Q: The target is U6 snRNA-associated Sm-like protein LSm8: MLLSELISVITNDGRNIVGILKGFDQATNIILDESHERVYSTKEGVQQIVLGLYIIRGDNISIVGELDEDLEARLDLTELRAHPLKPVIH

The starting nanobody, numbered sequentially along its chain, is: EVQLVESGGGLVQPGGSLTLSCAASGFTSIPDLMAWYRQAPGKKRELVAGVTEGGSTFYMDSVKGRFTISRDNAKNSVYLQMNSLRAEDTAVYYCAAAHLSLDRRPYWGQGTLVTVSS

The two are predicted to dock like this:
């Protein structure tokens, strides 16, 4: 995973945070800039909540992936529907 | 009340140096991340450098090797040492602070102007 790439993070509590990877620390916390949260529902398009500078605790990370910027440019988030993810049960 | 107060901006010649300071107050615990952003006229605010509570640092490519971010956790302060300044470094510099949180937004200072001009 390269610095300055657009990444998507799924947290243990089921949030999807998208942002530009700026760094990570010794505890594997992830630092994002220009970030937003994507909120999915079955009834409305994807809501984007602006977060900006954001740090995600390493112990709250479930999945990290690089986004394909060309594919993302073709997505219409206003038309996308999905069930919200549920939190990880511990 | 949380406050971030920047200082140290001013007019400097190309090739010169400045040290920016940001004093944070009102936090119940030290911020997990402190950072400097800058915004030049007509441009988007951009992340310049950041430092975690644990001391990990990161920089935008154009300032690597010229700028050094540091923090003093006892004083709850962050500093930006800017060396070999160029005209393109002219901007308002903003201090930002964040805690590890699922729901927190960063806190911002009011900014300090750095002008690099001969």
């Amino acid at each position: 995973m390269l610095l300055s790439e657009l990444i998507s993070v799924i947290t243990n509590d089921g949030r999807n945070i998208v942002g530009i990877l700026k760094g990570f620390d010794q505890a594997t916390n992830i630092i994002l800039d220009e970030s937003h949260e994507r909120v999915y529902s079955t009834k409305e398009g994807v809501q984007q909540i602006v977060l900006g500078l954001y740090i995600i605790r390493g112990d709250n990370i479930s999945i990290v992936g690089e986004l394909d910027e060309d594919l993302e440019a073709r997505l219409d988030l206003t038309e996308l529907r999905a069930h919200p993810l549920k939190p990880v049960i511990h | 009340e949380v406050q971030l107060v920047e200082s140290g901006g001013g007019l400097v010649q190309p090739g010169g140096s400045l040290t920016l300071s940001c004093a944070a107050s009102g936090f119940t615990s030290i911020p997990d991340l402190m950072a400097w952003y800058r915004q030049a006229p007509g441009k988007k605010r951009e992340l310049v450098a950041g430092v975690t509570e644990g001391g990990s640092t990161f920089y935008m490519d154009s300032v690597k090797g010229r700028f050094t971010i540091s923090r003093d956790n006892a004083k709850n302060s962050v500093y930006l040492q800017m060396n070999s300044l160029r005209a393109e470094d002219t901007a308002v510099y903003y201090c930002a602070a964040a805690h590890l949180s699922l729901d927190r937004r960063p806190y911002w200072g009011q900014g300090t102007l750095v002008t690099v001009s001969s």

A: Every structure and binding outcome discussed here comes from a prediction model, not from measurement.

Q: In the first round, is S56R predicted to help or harm binding?

A: It harms predicted binding greatly. The binder's S56, in CDR2, rests against the target's D25. Arginine might seem a natural partner for aspartate, but this variant has no reliable modelled pose, so contacts cannot explain the loss. Serine stays.

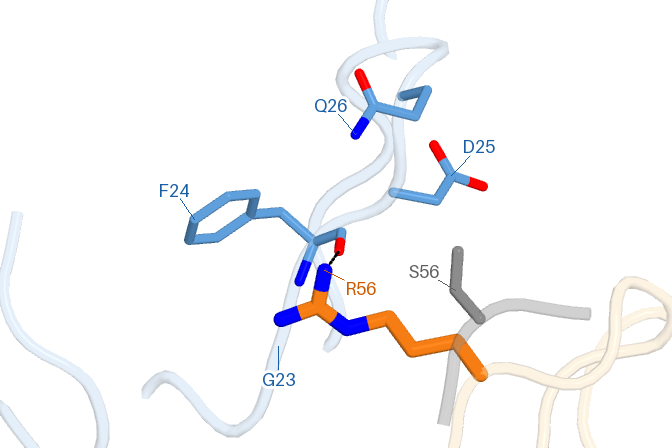
S56R, with the old side chain gray, the new one orange, and target residues G23, F24, D25 and Q26 blue. These views use one predicted model apiece and draw its polar contacts as dashes; the text follows the consensus of the predictions, so the two can differ.

Q: Is the A98L variant modelled as a stronger or weaker binder than the parent sequence?

A: Stronger, so it becomes the parent sequence. This CDR3 alanine has no steady target contact, whereas leucine reaches the target's Y54 and I55. The added hydrophobic contact probably outweighs what nearby binder residues L100 and L102 lose.

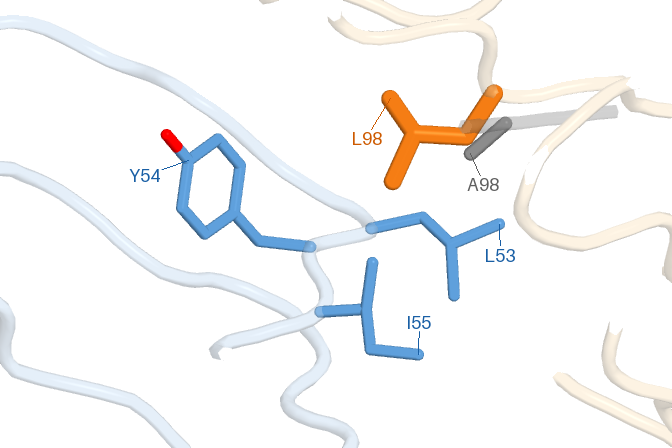
A98L beside target residues L53, Y54 and I55.

Q: Does E53D represent an improvement in predicted binding?

A: Yes, an improvement, and it is carried forward. Both acids at this CDR2 position form a salt bridge with the target's R57, so the contacts leave the gain unexplained. Perhaps the shorter aspartate gives up less flexibility on pairing.

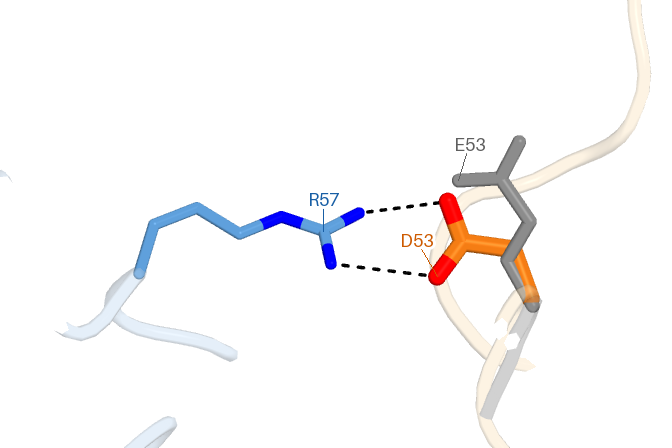
E53D beside the target's R57.

Q: Is P106M expected to increase affinity?

A: No, a decrease is expected, and proline stays. This CDR3 proline only grazes the target's L51 and L53. Methionine settles against L53, but the binder's L98 loses contact with the target's I55, suggesting that the loop is disturbed.

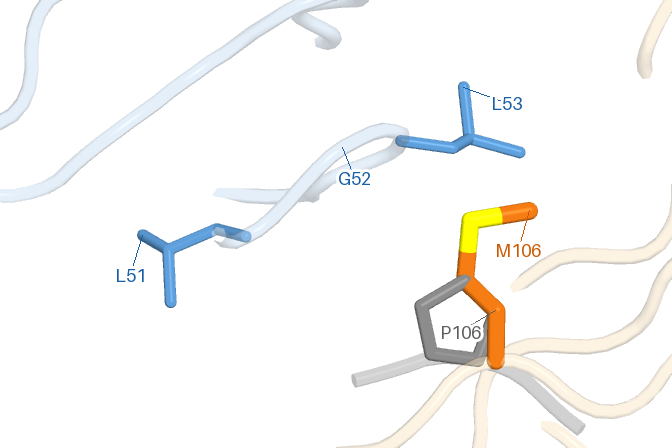
P106M with target residues L51, G52 and L53.

Q: Does S56R+R105W help or harm modelled binding?

A: It harms it, and neither replacement is kept. The binder's S56 now donates a hydrogen bond to the target's D25, which arginine trades for one to the backbone of F24. Tryptophan, in CDR3, bonds to the target's V50 backbone and lies against L51, residues the old arginine only brushes. Meanwhile, the binder's L33 loses the target's I31. The new contacts apparently fail to repay the losses.

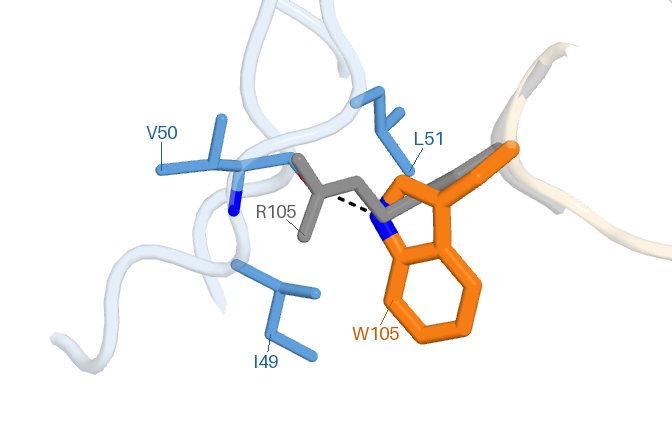
R105W with target residues I49, V50 and L51.

Q: Is L98Y predicted to bind more strongly or more weakly than the parent sequence?

A: Far more weakly, so leucine stays. Tyrosine meets the target's L53 instead of Y54 and I55, and the binder's framework residue Y37 loses its hydrogen bond and packing with the target's D33. Position 98 seems to have room for leucine but not for a rigid aromatic ring.

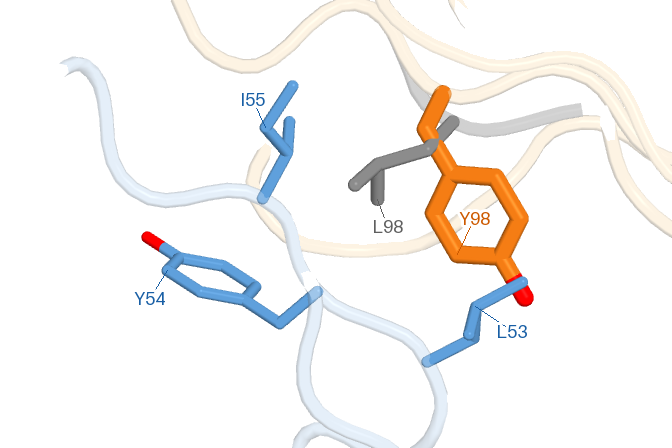
L98Y with target residues L53, Y54 and I55.

Q: Does D32E+D53Y improve computed binding?

A: No, it is a regression, and both aspartates stay. The binder's D32, in CDR1, and D53 each form a salt bridge with the target's R57. Glutamate instead lies against the target's I55, while tyrosine offers R57 only a hydrogen bond. Losing both charge pairs is a likely cause, though the replacements' separate effects are unknown.

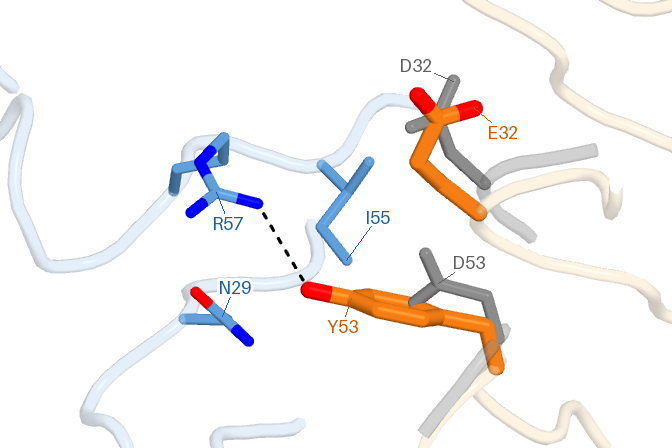
D32E+D53Y with target residues N29, I55 and R57.

Q: Should L100D be expected to raise affinity?

A: No, a drop is expected, so leucine remains. This CDR3 leucine leans on the target's Y54, and aspartate substitutes a hydrogen bond. That bond probably cannot offset losing nonpolar contact and partly shielding a charge from water.

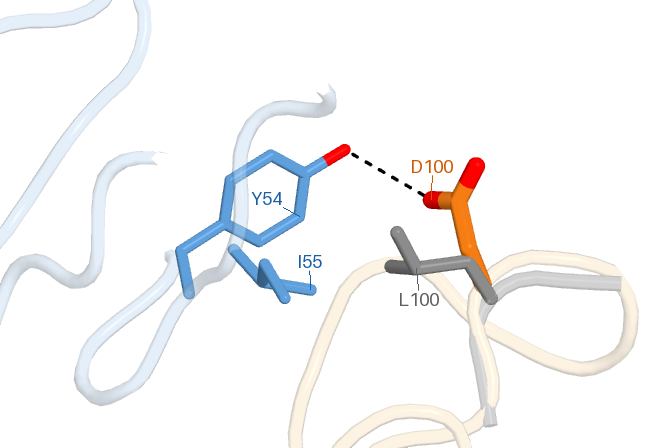
L100D beside target residues Y54 and I55.

Q: Tell me plainly whether R105K is predicted to help or harm binding.

A: Neither, really, and the parent sequence is unchanged. Arginine and lysine both merely skim the target's V50 and L51, so exchanging one positive side chain for another seems to matter little here.

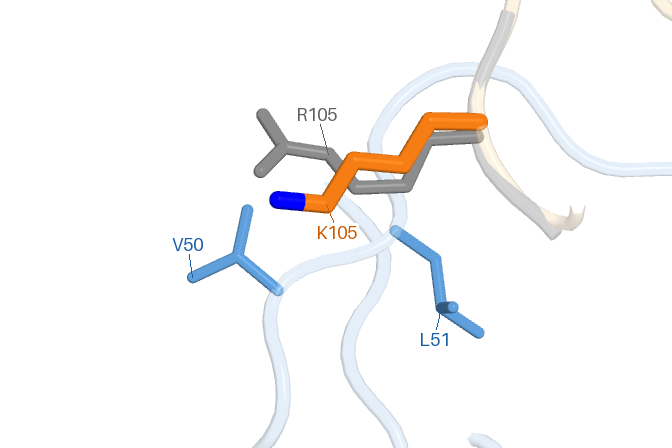
R105K beside target residues V50 and L51.

Q: Is the F58Q variant a stronger or weaker binder in the model?

A: Weaker, so phenylalanine stays. Its ring, in CDR2, lies against the target's K22 and I31, whereas glutamine contacts only G23. A broad nonpolar face probably suits isoleucine and lysine's hydrocarbon stem better than a polar amide does.

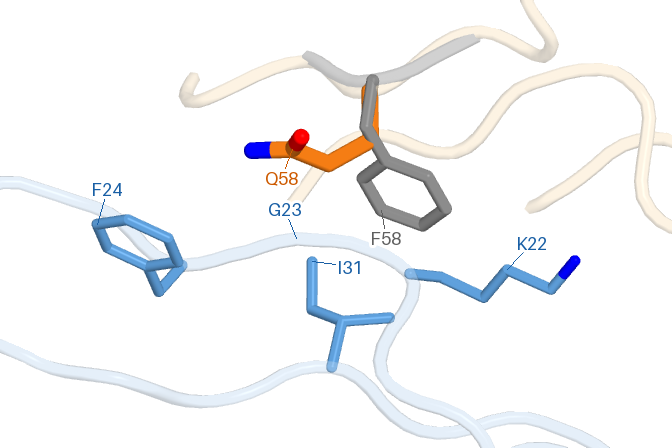
F58Q with target residues K22, G23, F24 and I31.

Q: Does A35Y represent a predicted improvement?

A: No, a large regression, and alanine is retained. This CDR1 alanine hardly reaches the target's L53. Tyrosine makes fuller contact, but the binder's Y37 loses its hold on the target's D33 and L53. The new ring apparently crowds out a useful neighbor.

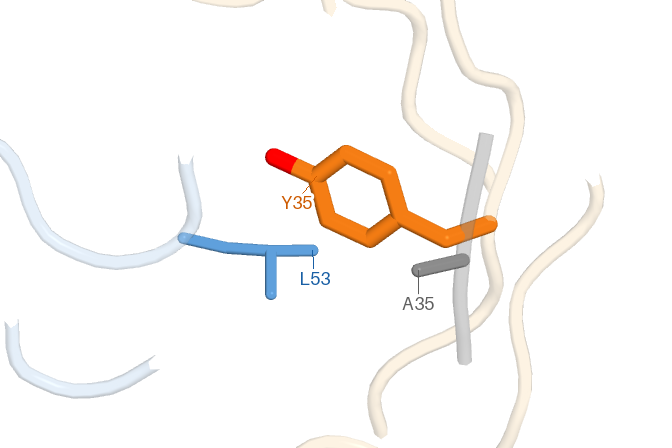
A35Y beside the target's L53.

Q: Is R104E+P106N expected to increase affinity?

A: Yes, an increase is expected, and both CDR3 replacements join the parent sequence. The binder's R104 pairs with the target's E37 but sits near its positive R15. Glutamate reverses this, pairing with R15 while sitting near negative E37, and adds packing and a hydrogen bond with the target's Y54. Asparagine rests on the target's L53 and bonds to its backbone, which proline does not. Either replacement, or both, could supply the gain.

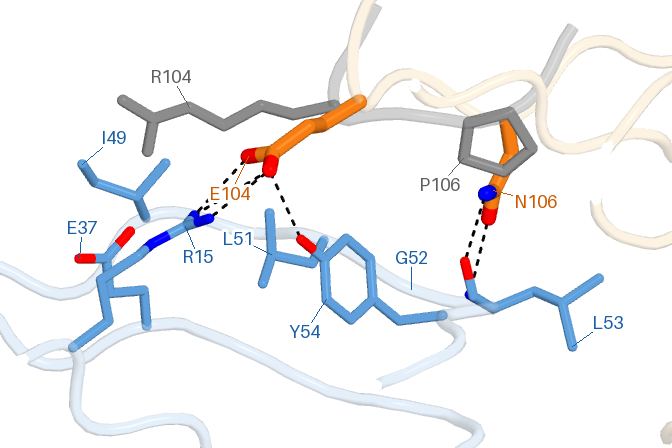
R104E+P106N with target residues including R15, E37, L53 and Y54.

Q: Does L100I+N106W help or harm predicted binding?

A: It harms it greatly, and both are dropped. Isoleucine keeps leucine's contacts with the target's Y54 and I55, and tryptophan adds a bond to the target's L51 backbone. However, the binder's Y37 loses the target's D33, and the binder's L33 loses I31. Tryptophan's bulk may be responsible, but this round does not isolate it.

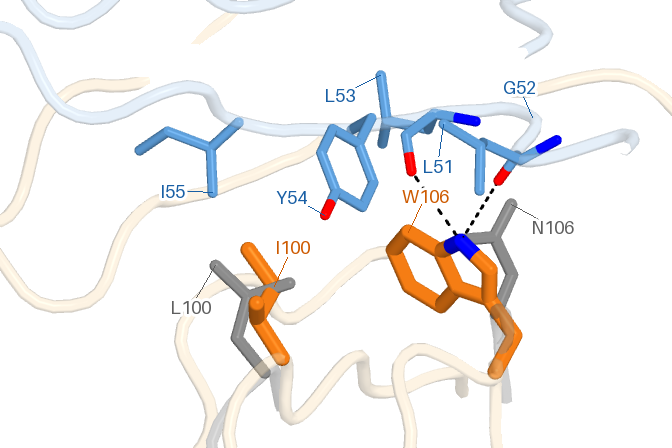
L100I+N106W with target residues L51 through I55.

Q: Is L33V modelled as stronger or weaker than the parent sequence?

A: Neither, about on par, so leucine stays. This CDR1 leucine touches the target's I31 and L53, while valine touches L53 and I55. One hydrophobic contact seems to stand in for another.

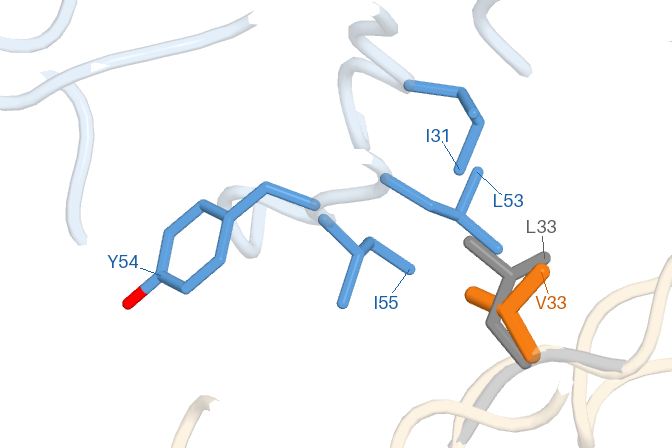
L33V with target residues I31, L53, Y54 and I55.

Q: Does T52Y bring an improvement in computed binding?

A: No, a large regression, and threonine remains. This CDR2 threonine sits lightly by the target's D25, I31 and I55. Tyrosine presses against the target's N29, I31 and I55, but the binder's S56 loses D25 entirely, suggesting that the ring pushes that hydrogen-bonded pair apart.

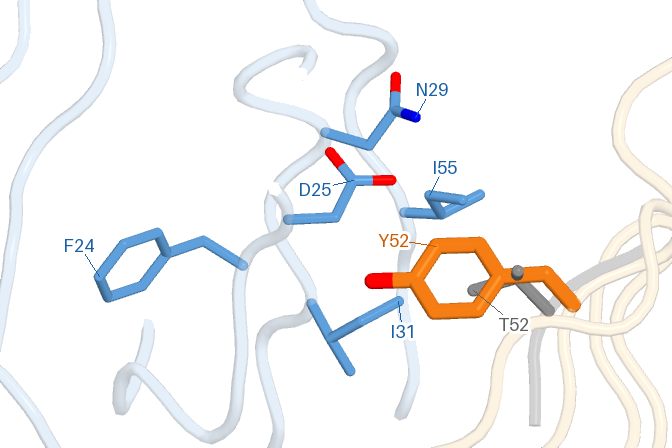
T52Y with target residues including D25, N29, I31 and I55.

Q: Is higher affinity expected from D32Y+L98M?

A: No, a large decrease is expected, and neither is kept. Tyrosine gives up the salt bridge to the target's R57 for a hydrogen bond to D25 and contact with I31 and I55. Methionine retains leucine's partners and adds the target's L53. The pose shifts, and the binder also loses the D53 salt bridge and the S56 hydrogen bond. These polar losses probably matter, though neither replacement can be blamed alone.

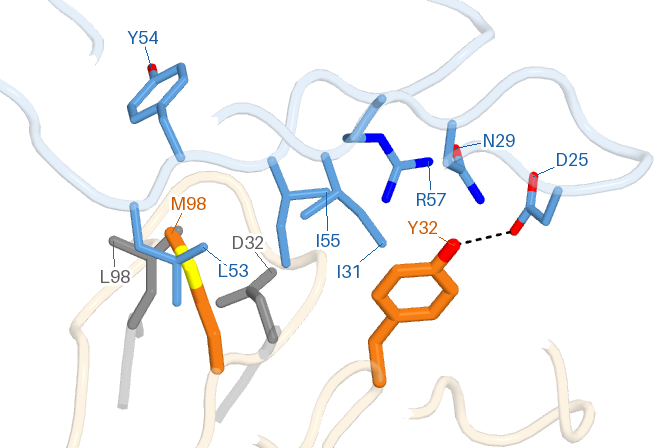
D32Y+L98M with target residues including D25, I31, L53, I55 and R57.

Q: Which design comes out best overall?

A: The one carrying E53D+A98L+R104E+P106N, which is predicted to bind far better than the start, with a confidently modelled interface: EVQLVESGGGLVQPGGSLTLSCAASGFTSIPDLMAWYRQAPGKKRELVAGVTDGGSTFYMDSVKGRFTISRDNAKNSVYLQMNSLRAEDTAVYYCAALHLSLDERNYWGQGTLVTVSS

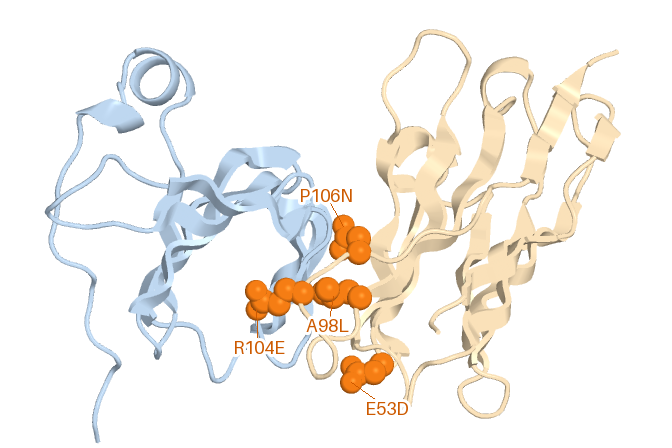
The final complex, with the target pale blue, the binder pale orange and side chains that differ from the start as orange spheres.

Q: What does this target want from a binder?

A: The predictions favor nonpolar contact supported by well-placed polar groups. Binder leucines 98 and 100 cover the target's Y54 and I55, an aliphatic residue at 33 meets L53, and the aromatic ring at 58 covers K22 and I31. Binder aspartates 32 and 53 pair with the target's R57. Glutamate 104 and asparagine 106 are favored together, engaging the target's R15, Y54 and L53 backbone.

The predictions also favor preserving two hydrogen bonds, from binder Y37 to target D33 and from binder S56 to target D25. They disfavor arginine at 56, aspartate at 100, glutamine at 58 and methionine at 106. Tyrosine at 35, 52 or 98 fares especially badly, each time making new contacts while one of those two hydrogen bonds is lost.